User: The target is the TrpR-related protein YerC/YecD from Eubacteriales, possibly one domain of it: MLKLFEVLARIDDEEECRALFEDLCTYAEIEKMEQRIACAQMLLDGETYNSIIEKTDISSATLSRVSRCIRHGSGGYSRVLAGLREEDDKC

The starting nanobody is: QVQLQESGGGLVQAGGSLRLSCKASGIDFSDADMTWYRQAPGKERELVALILEDDMSITVDSVKGRFTISRDNVQNTVYLEMNNLKPEDTAVYYCNALEFDEDVEYWGQGTQVTVSS

Computed backbone of the complex, before any changes:
Amino acid sequence: MLKLFEVLARIDDEEECRALFEDLCTYAEIEKMEQRIACAQMLLDGETYNSIIEKTDISSATLSRVSRCIRHGSGGYSRVLAGLREEDDKC
Amino acid sequence: QVQLQESGGGLVQAGGSLRLSCKASGIDFSDADMTWYRQAPGKERELVALILEDDMSITVDSVKGRFTISRDNVQNTVYLEMNNLKPEDTAVYYCNALEFDEDVEYWGQGTQVTVSS
Repeated sequence: MLKLFEVLARIDDEEECRALFEDLCTYAEIEKMEQRIACAQMLLDGETYNSIIEKTDISSATLSRVSRCIRHGSGGYSRVLAGLREEDDKC
Repeated sequence: QVQLQESGGGLVQAGGSLRLSCKASGIDFSDADMTWYRQAPGKERELVALILEDDMSITVDSVKGRFTISRDNVQNTVYLEMNNLKPEDTAVYYCNALEFDEDVEYWGQGTQVTVSS
């Protein structure tokens, strides 16, 4: 029996990934994840809490959760997002 | 079951001070992020201040220097110290808790703050 992350690690197509997440998740769950990824990118770019609150409609709950994960979490935001931004800079 | 109980509101003259309290039960308070919101009549609820589990705190620009958020993890209570109050601070003030593991927000019932000129 394949586990969740074993399945996810084998997907290399955005449309297949989207289709799987749309079956696994509600619309609201996907929206929450989108907000978290956007928030993480802003924090990693050096935006302050006040700046994010003032210029976006990201909730304080999302901001506090993502901030905690960047500071004290598993490192997923930092490692994955930093790698993707490095690739974009080289293109 | 989770309960958030606000207290400390009331009527105060402009330039005065109030201290709001929110006592929490039924959550792992030391691992919760705590927030104060307010809602004035006819307006949307707005963020006032938040304090993270590690005591890092933020207040919005409209109340910066006047309001201070703090927490007491022994008493399971978050505070909002409000100084130099203005009529535009008149609102119902709500306590909010984010329990990290379940990604669930809890809300208090609110406490009225009225600032007369």

Where is the site?

Reply: It is a helical surface running from target Tyr49 to His72, including Leu63, several serines, and the positively charged Arg65, Arg68 and Arg71. Numbering is sequential along each chain, with no antibody scheme. All structures and binding outcomes here are computed rather than measured. The starting nanobody has no reliable predicted placement.

User: Is predicted binding gained or reduced with Thr35Tyr + Phe100Tyr?

Reply: Reduced. These changes put a large ring in CDR1 and add a hydroxyl to a CDR3 ring. Neither design is placed reliably, so contacts cannot explain the loss. The start remains the running best.

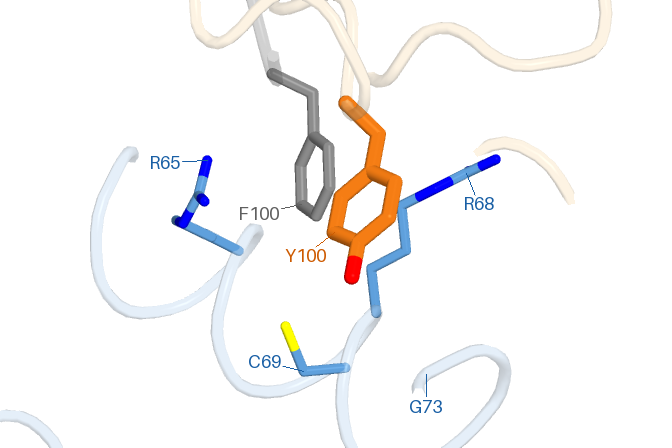
Phe100Tyr is shown with the old side chain gray, the new one orange, and target Arg65, Arg68, Cys69 and Gly73 blue. Here and below, any dashes link polar atoms that lie close in one sampled model; the text counts only contacts that most of the models share.

User: What's the binding verdict on Leu98Ile + Phe100Leu?

Reply: Unfavorable: weaker predicted binding. One CDR3 side chain branches closer to the backbone and another loses its ring. The placement stays uncertain, and neither change is kept.

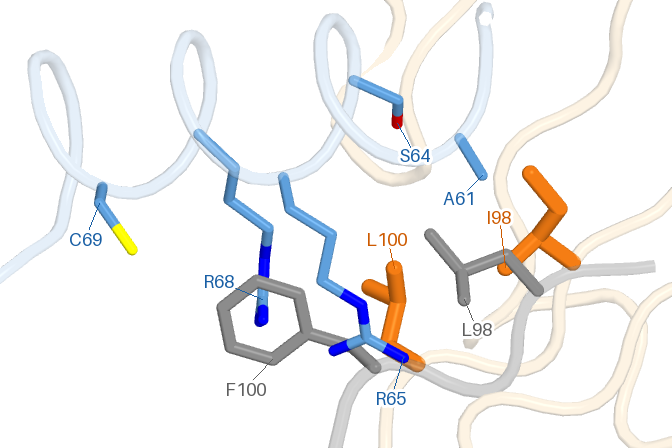
Leu98Ile + Phe100Leu is shown with target Ala61, Ser64, Arg65, Arg68 and Cys69.

User: Describe the change in predicted affinity resulting from Leu52Phe.

Reply: Predicted affinity rises. The nanobody now takes a definite position, with Phe52 in CDR2 lying against target Tyr49, Ser64, Ser67 and Arg71. A broad aromatic ring probably covers this patch better than leucine can. This becomes the running best.

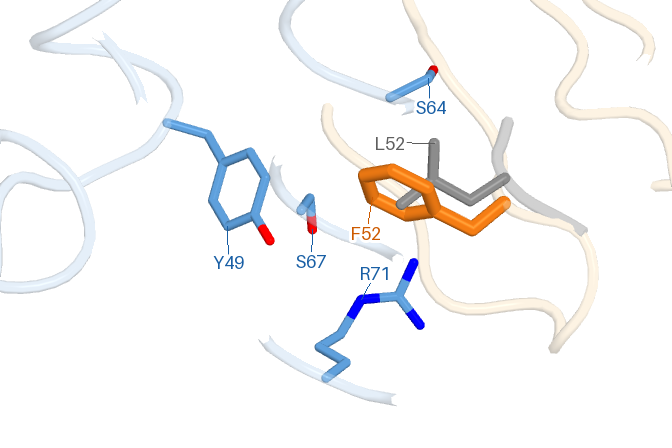
Leu52Phe is shown with target Tyr49, Ser64, Ser67 and Arg71.

User: Is the Phe100Leu design predicted to bind more tightly than the running best?

Reply: No, less tightly. Binder Phe100 rests against target Arg65, Arg68 and Cys69, and its backbone hydrogen-bonds to Arg65. With leucine, the placement becomes unreliable. Aromatic faces pair well with arginine's flat, charged tip, which may be what leucine lacks. Phe100 stays.

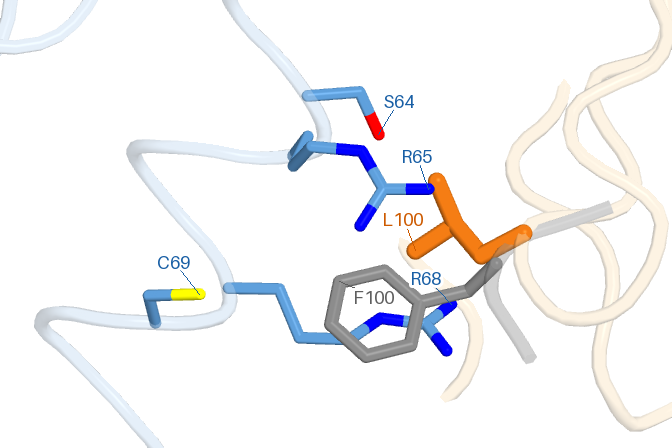
Phe100Leu is shown with target Ser64, Arg65, Arg68 and Cys69.

User: Is predicted binding gained or reduced with Ile58Val?

Reply: Neither; it's about the same. This CDR2 residue touches target Tyr49 either way, so isoleucine's extra carbon seems dispensable. Elsewhere, binder Asp54 loses a hydrogen bond to target His72. The running best stands.

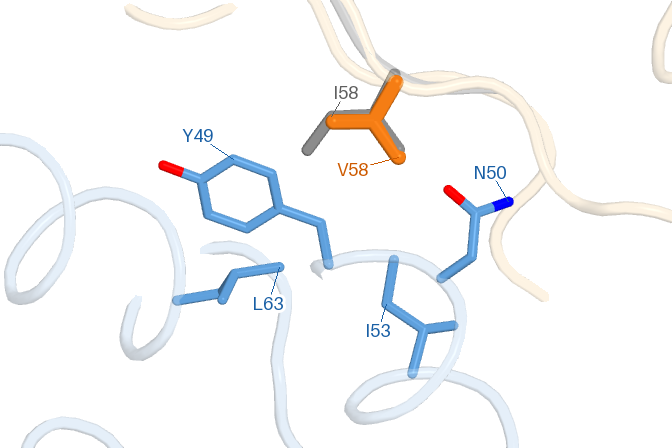
Ile58Val is shown with target Tyr49, Asn50, Ile53 and Leu63.

User: What's the binding verdict on Asp31Ile?

Reply: Unfavorable: weaker modelled binding. Asp31 in CDR1 holds target Arg68 through a salt bridge and a backbone hydrogen bond. With isoleucine, no dependable arrangement emerges, plausibly because a hydrocarbon cannot balance the arginine's charge. Asp31 stays.

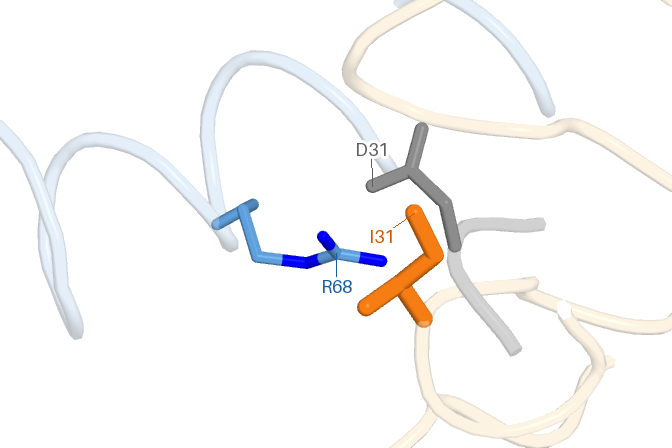
Asp31Ile is shown with target Arg68.

User: How does predicted affinity respond to Ile58Val + Val104Ala?

Reply: It rises. Binder Val58 keeps the contact with target Tyr49 and adds Asn50, while CDR3 position 104 has no consistent contact before or after. Binder Asp54 and Asp61 lose hydrogen bonds to target His72 and Asn50, respectively, and binder Asp103 loses a salt bridge to target Arg36. Since Ile58Val alone is neutral, Val104Ala seems to contribute, alone or in combination, though the contacts don't show how. Both changes carry forward.

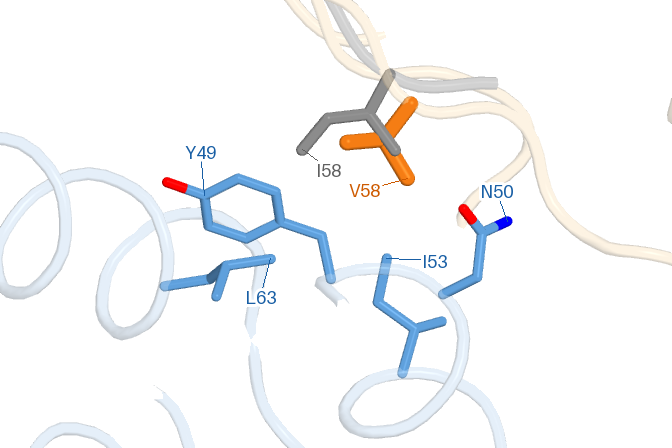
Ile58Val is shown with target Tyr49, Asn50, Ile53 and Leu63.

User: Is Phe52Thr + Asp54Trp expected to bind more tightly than the running best?

Reply: No, far less tightly. These CDR2 changes remove the ring lying against target Tyr49 and Ser67, and the acid paired with target Arg71. The nanobody no longer has a clear position. Either loss, or tryptophan's bulk, could be responsible, and both changes are dropped.

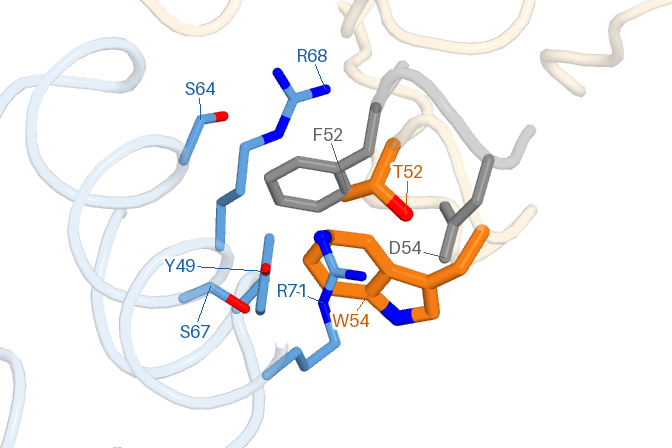
Phe52Thr + Asp54Trp is shown with target Tyr49, Ser67, Arg68 and Arg71.

User: Is predicted binding gained or reduced with Glu53Ser + Phe100Leu?

Reply: Greatly reduced. Glu53 in CDR2 forms salt bridges with target Arg68 and Arg71 and a hydrogen bond to His72; serine offers only a hydrogen bond to Arg68. Binder Leu100 keeps the arginine contacts but misses target Cys69, and binder Asp103 stops packing against target Arg65. Lost charge pairing and poorer packing may both count. Neither change is kept.

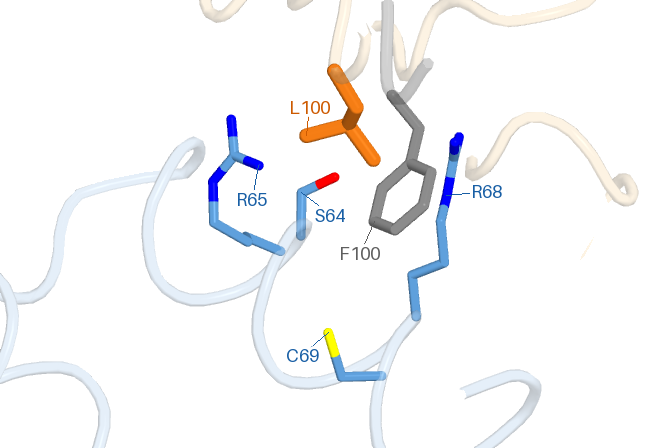
Phe100Leu is shown with target Ser64, Arg65, Arg68 and Cys69.

User: What's the binding verdict on Leu98Ile?

Reply: Favorable: stronger predicted binding. Leucine at this CDR3 position touches target Ala61, whereas isoleucine also reaches Ser64. Binder Asn96 gains a hydrogen bond to target Ser60 as well. The two side chains are the same size, so shape probably makes the difference against these small residues. This is the new running best.

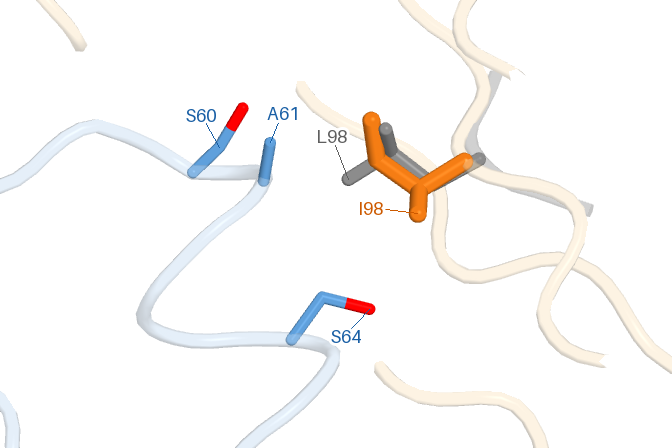
Leu98Ile is shown with target Ser60, Ala61 and Ser64.

User: Describe what Glu53Ser alone does to predicted affinity.

Reply: Predicted affinity falls. Packing against target Arg68 and salt bridges to Arg68 and Arg71 give way to a hydrogen bond with Arg68. Binder Met56 picks up target Arg71, while binder Val58 loses target Asn50. A short, neutral serine appears a poor substitute for an acid reaching both arginines. Glu53 stays.

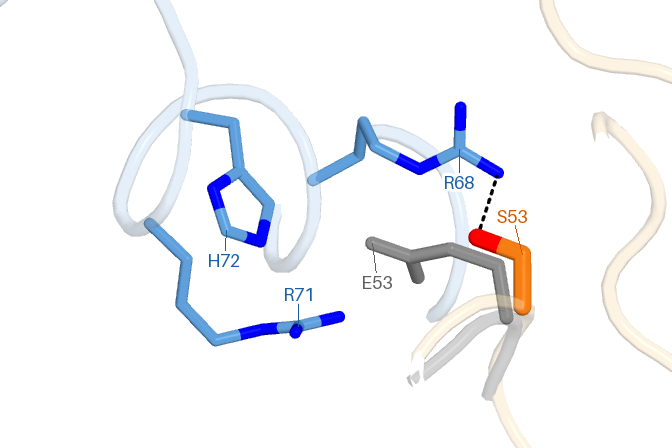
Glu53Ser is shown with target Arg68, Arg71 and His72.

User: Is Phe52Glu + Met56Glu predicted to bind more tightly than the running best?

Reply: No, far less tightly. Both original CDR2 residues lean on target Tyr49, and Phe52 also meets target Ser67. With glutamates, the model cannot place the nanobody reliably. Despite the nearby arginines, this patch seems to prefer nonpolar partners, though the two effects cannot be separated. Both changes are dropped.

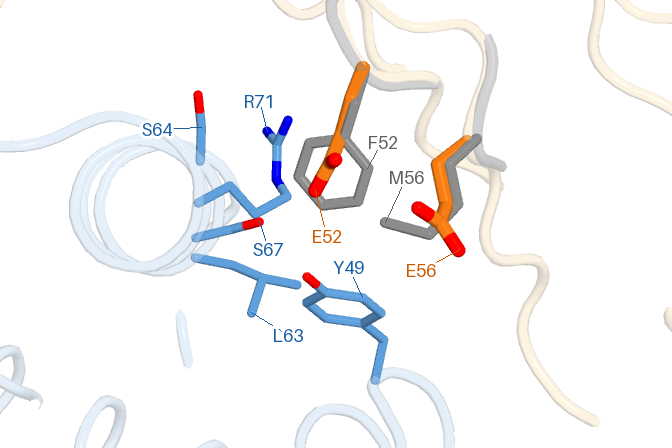
Phe52Glu + Met56Glu is laid onto the earlier design's pose, with target Tyr49, Leu63, Ser67 and Arg71.

User: Is predicted binding gained or reduced with Thr59Trp?

Reply: Reduced. This CDR2 position hydrogen-bonds to target Asn50 through its backbone in both designs, and the large ring adds no contact. Binder Leu50 shifts from target Leu63 to Ser60, but that doesn't clearly explain the loss. Thr59 stays.

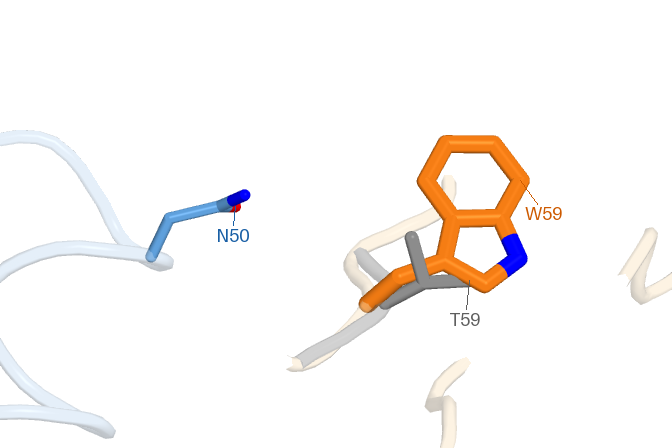
Thr59Trp is shown with target Asn50.

User: What's the binding verdict on Leu50Lys + Ser57Pro?

Reply: Favorable: stronger computed binding. In CDR2, position 50 trades packing against target Leu63 for hydrogen bonds to Ser60 and Ser64, whose hydroxyls suit lysine's amine. Position 57 makes no lasting contact either way, though proline may stiffen the loop.

Around them, binder Phe52 gains target Leu63, binder Val58 gains target Ile53, and binder Asp61 recovers its hydrogen bond to target Asn50. Binder Thr35 and Tyr37 lose their contacts with target Ser60. Neither change can take sole credit, and both enter the running best.

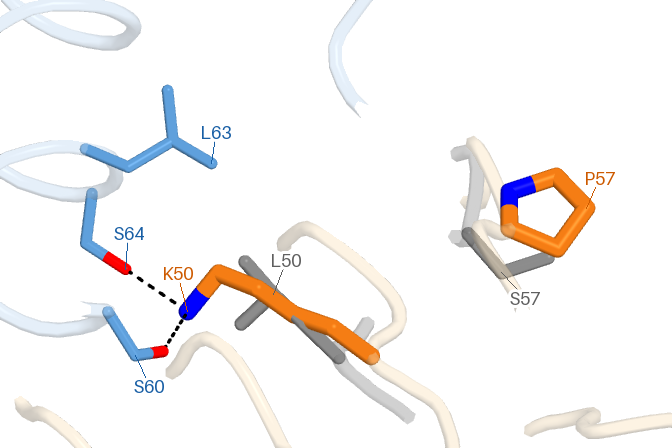
Leu50Lys + Ser57Pro is shown with target Ser60, Leu63 and Ser64.

User: What happens to predicted affinity with Phe52Gln + Glu53His?

Reply: It falls sharply. The binder gives up both the ring against target Tyr49 and Leu63 and the acid bridging Arg68 and Arg71, and its position becomes uncertain. Polar glutamine and mostly neutral histidine probably fill those roles poorly. The running best stands.

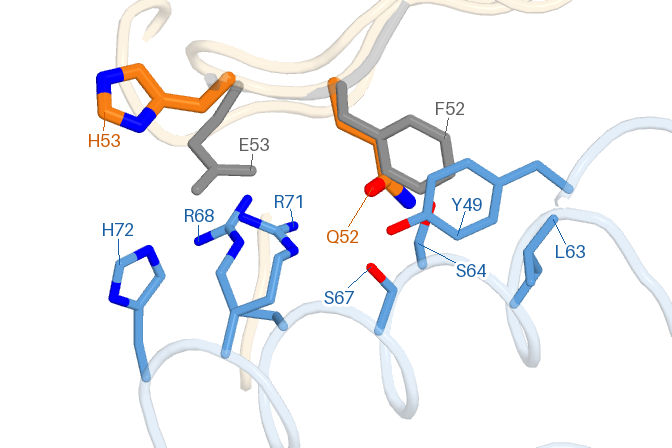
Phe52Gln + Glu53His is laid onto the earlier design's pose, with target Tyr49, Leu63, Arg68 and Arg71.

User: Is the Phe52Tyr design expected to bind more tightly than the running best?

Reply: No, far less tightly. Tyrosine only adds a hydroxyl to the ring that meets target Tyr49 and Leu63, yet no trustworthy placement remains. The hydroxyl may lack room, or be buried without a hydrogen-bond partner. Phe52 stays.

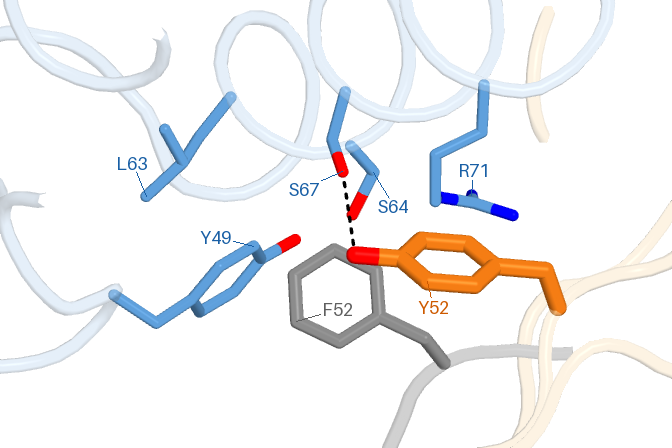
Phe52Tyr is shown with target Tyr49, Leu63, Ser64, Ser67 and Arg71.

User: Is predicted binding gained or reduced with Asp54Glu + Ile98Val?

Reply: Greatly reduced. The binder's longer Glu54 keeps the salt bridge to target Arg71 and also lies against it, while the smaller Val98 still touches target Ala61 and Ser64. Binder Val60 gains contact with the target's Glu54, and binder Asp61 loses its hydrogen bond to target Asn50. These modest shifts don't explain so large a drop. Neither change is kept.

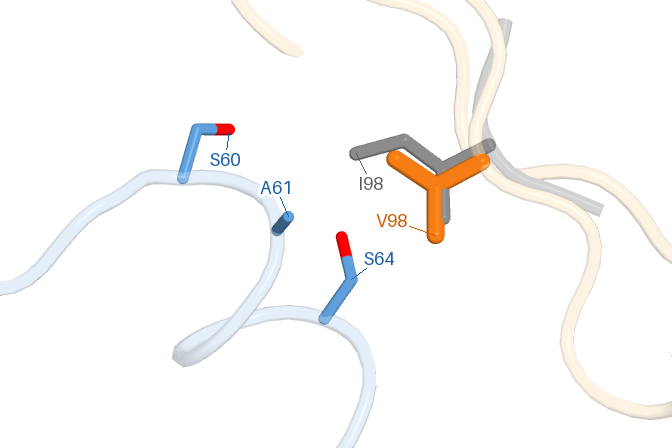
Ile98Val is shown with target Ser60, Ala61 and Ser64.

User: What's the binding verdict on Asp31Asn + Phe52Ile?

Reply: Unfavorable: much weaker predicted binding. Asparagine lacks the charge that pairs with target Arg68, and isoleucine lacks the flat ring that meets target Tyr49 and Leu63. The complex loses its defined arrangement, possibly through either change. Both are dropped.

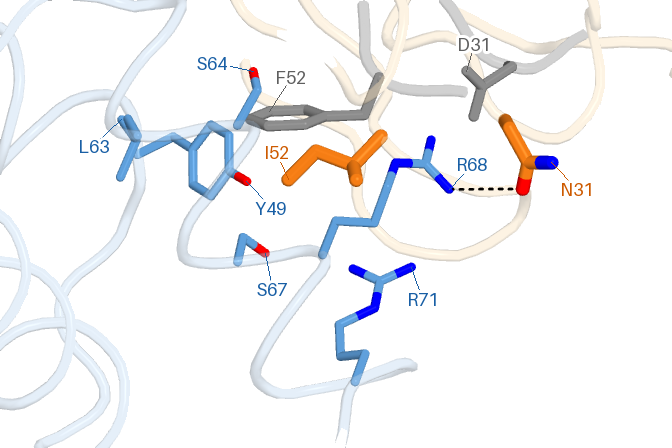
Asp31Asn + Phe52Ile is shown with target Tyr49, Leu63, Arg68 and Arg71.

User: Describe the effect of Asp54Ser on predicted affinity.

Reply: Predicted affinity falls steeply. Binder Asp54 forms a salt bridge with target Arg71, which serine only grazes. Hydrogen bonds also vanish between binder Asp61 and target Asn50, and between the binder's Phe100 backbone and target Arg65. This suggests the charge pair helps seat the wider interface. Asp54 stays.

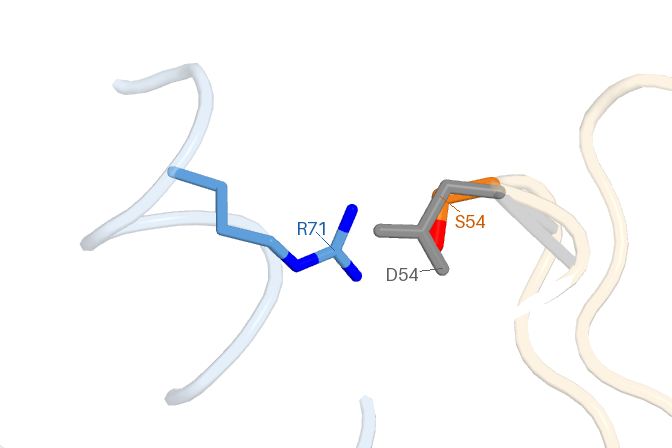
Asp54Ser is shown with target Arg71.

User: Which design is best overall?

Reply: It carries Leu50Lys + Leu52Phe + Ser57Pro + Ile58Val + Leu98Ile + Val104Ala, with a confidently modelled interface and far stronger predicted binding than the start. Its sequence is: QVQLQESGGGLVQAGGSLRLSCKASGIDFSDADMTWYRQAPGKERELVAKIFEDDMPVTVDSVKGRFTISRDNVQNTVYLEMNNLKPEDTAVYYCNAIEFDEDAEYWGQGTQVTVSS

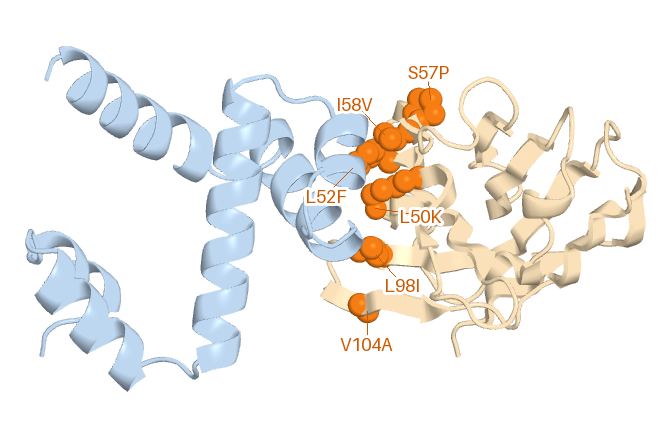
The final complex shows the target pale blue, the binder pale orange, and side chains differing from the start as orange spheres.

User: What does this target want from a binder?

Reply: The predictions favor acids facing the arginines: binder Asp31, Glu53 and Asp54 pair with target Arg68 or Arg71, and each neutral replacement tried alone weakens predicted binding. Binder Asp33 and Asp103 also form salt bridges, to target Arg68 and Arg65, but are never varied.

They also favor closely fitted nonpolar side chains: binder Phe52 against target Tyr49 and Leu63, Phe100 against target Arg65, Arg68 and Cys69, and Ile98 against target Ala61 and Ser64. Binder Met56 and Val58 add packing around target Tyr49. Lys50, bonding to the target's serines, is favored together with Pro57, as Ala104 is with Val58.

On the binder, the predictions argue against neutralizing the tested acids, removing the ring at 100, putting tryptophan at 59, or replacing Phe52, even with tyrosine.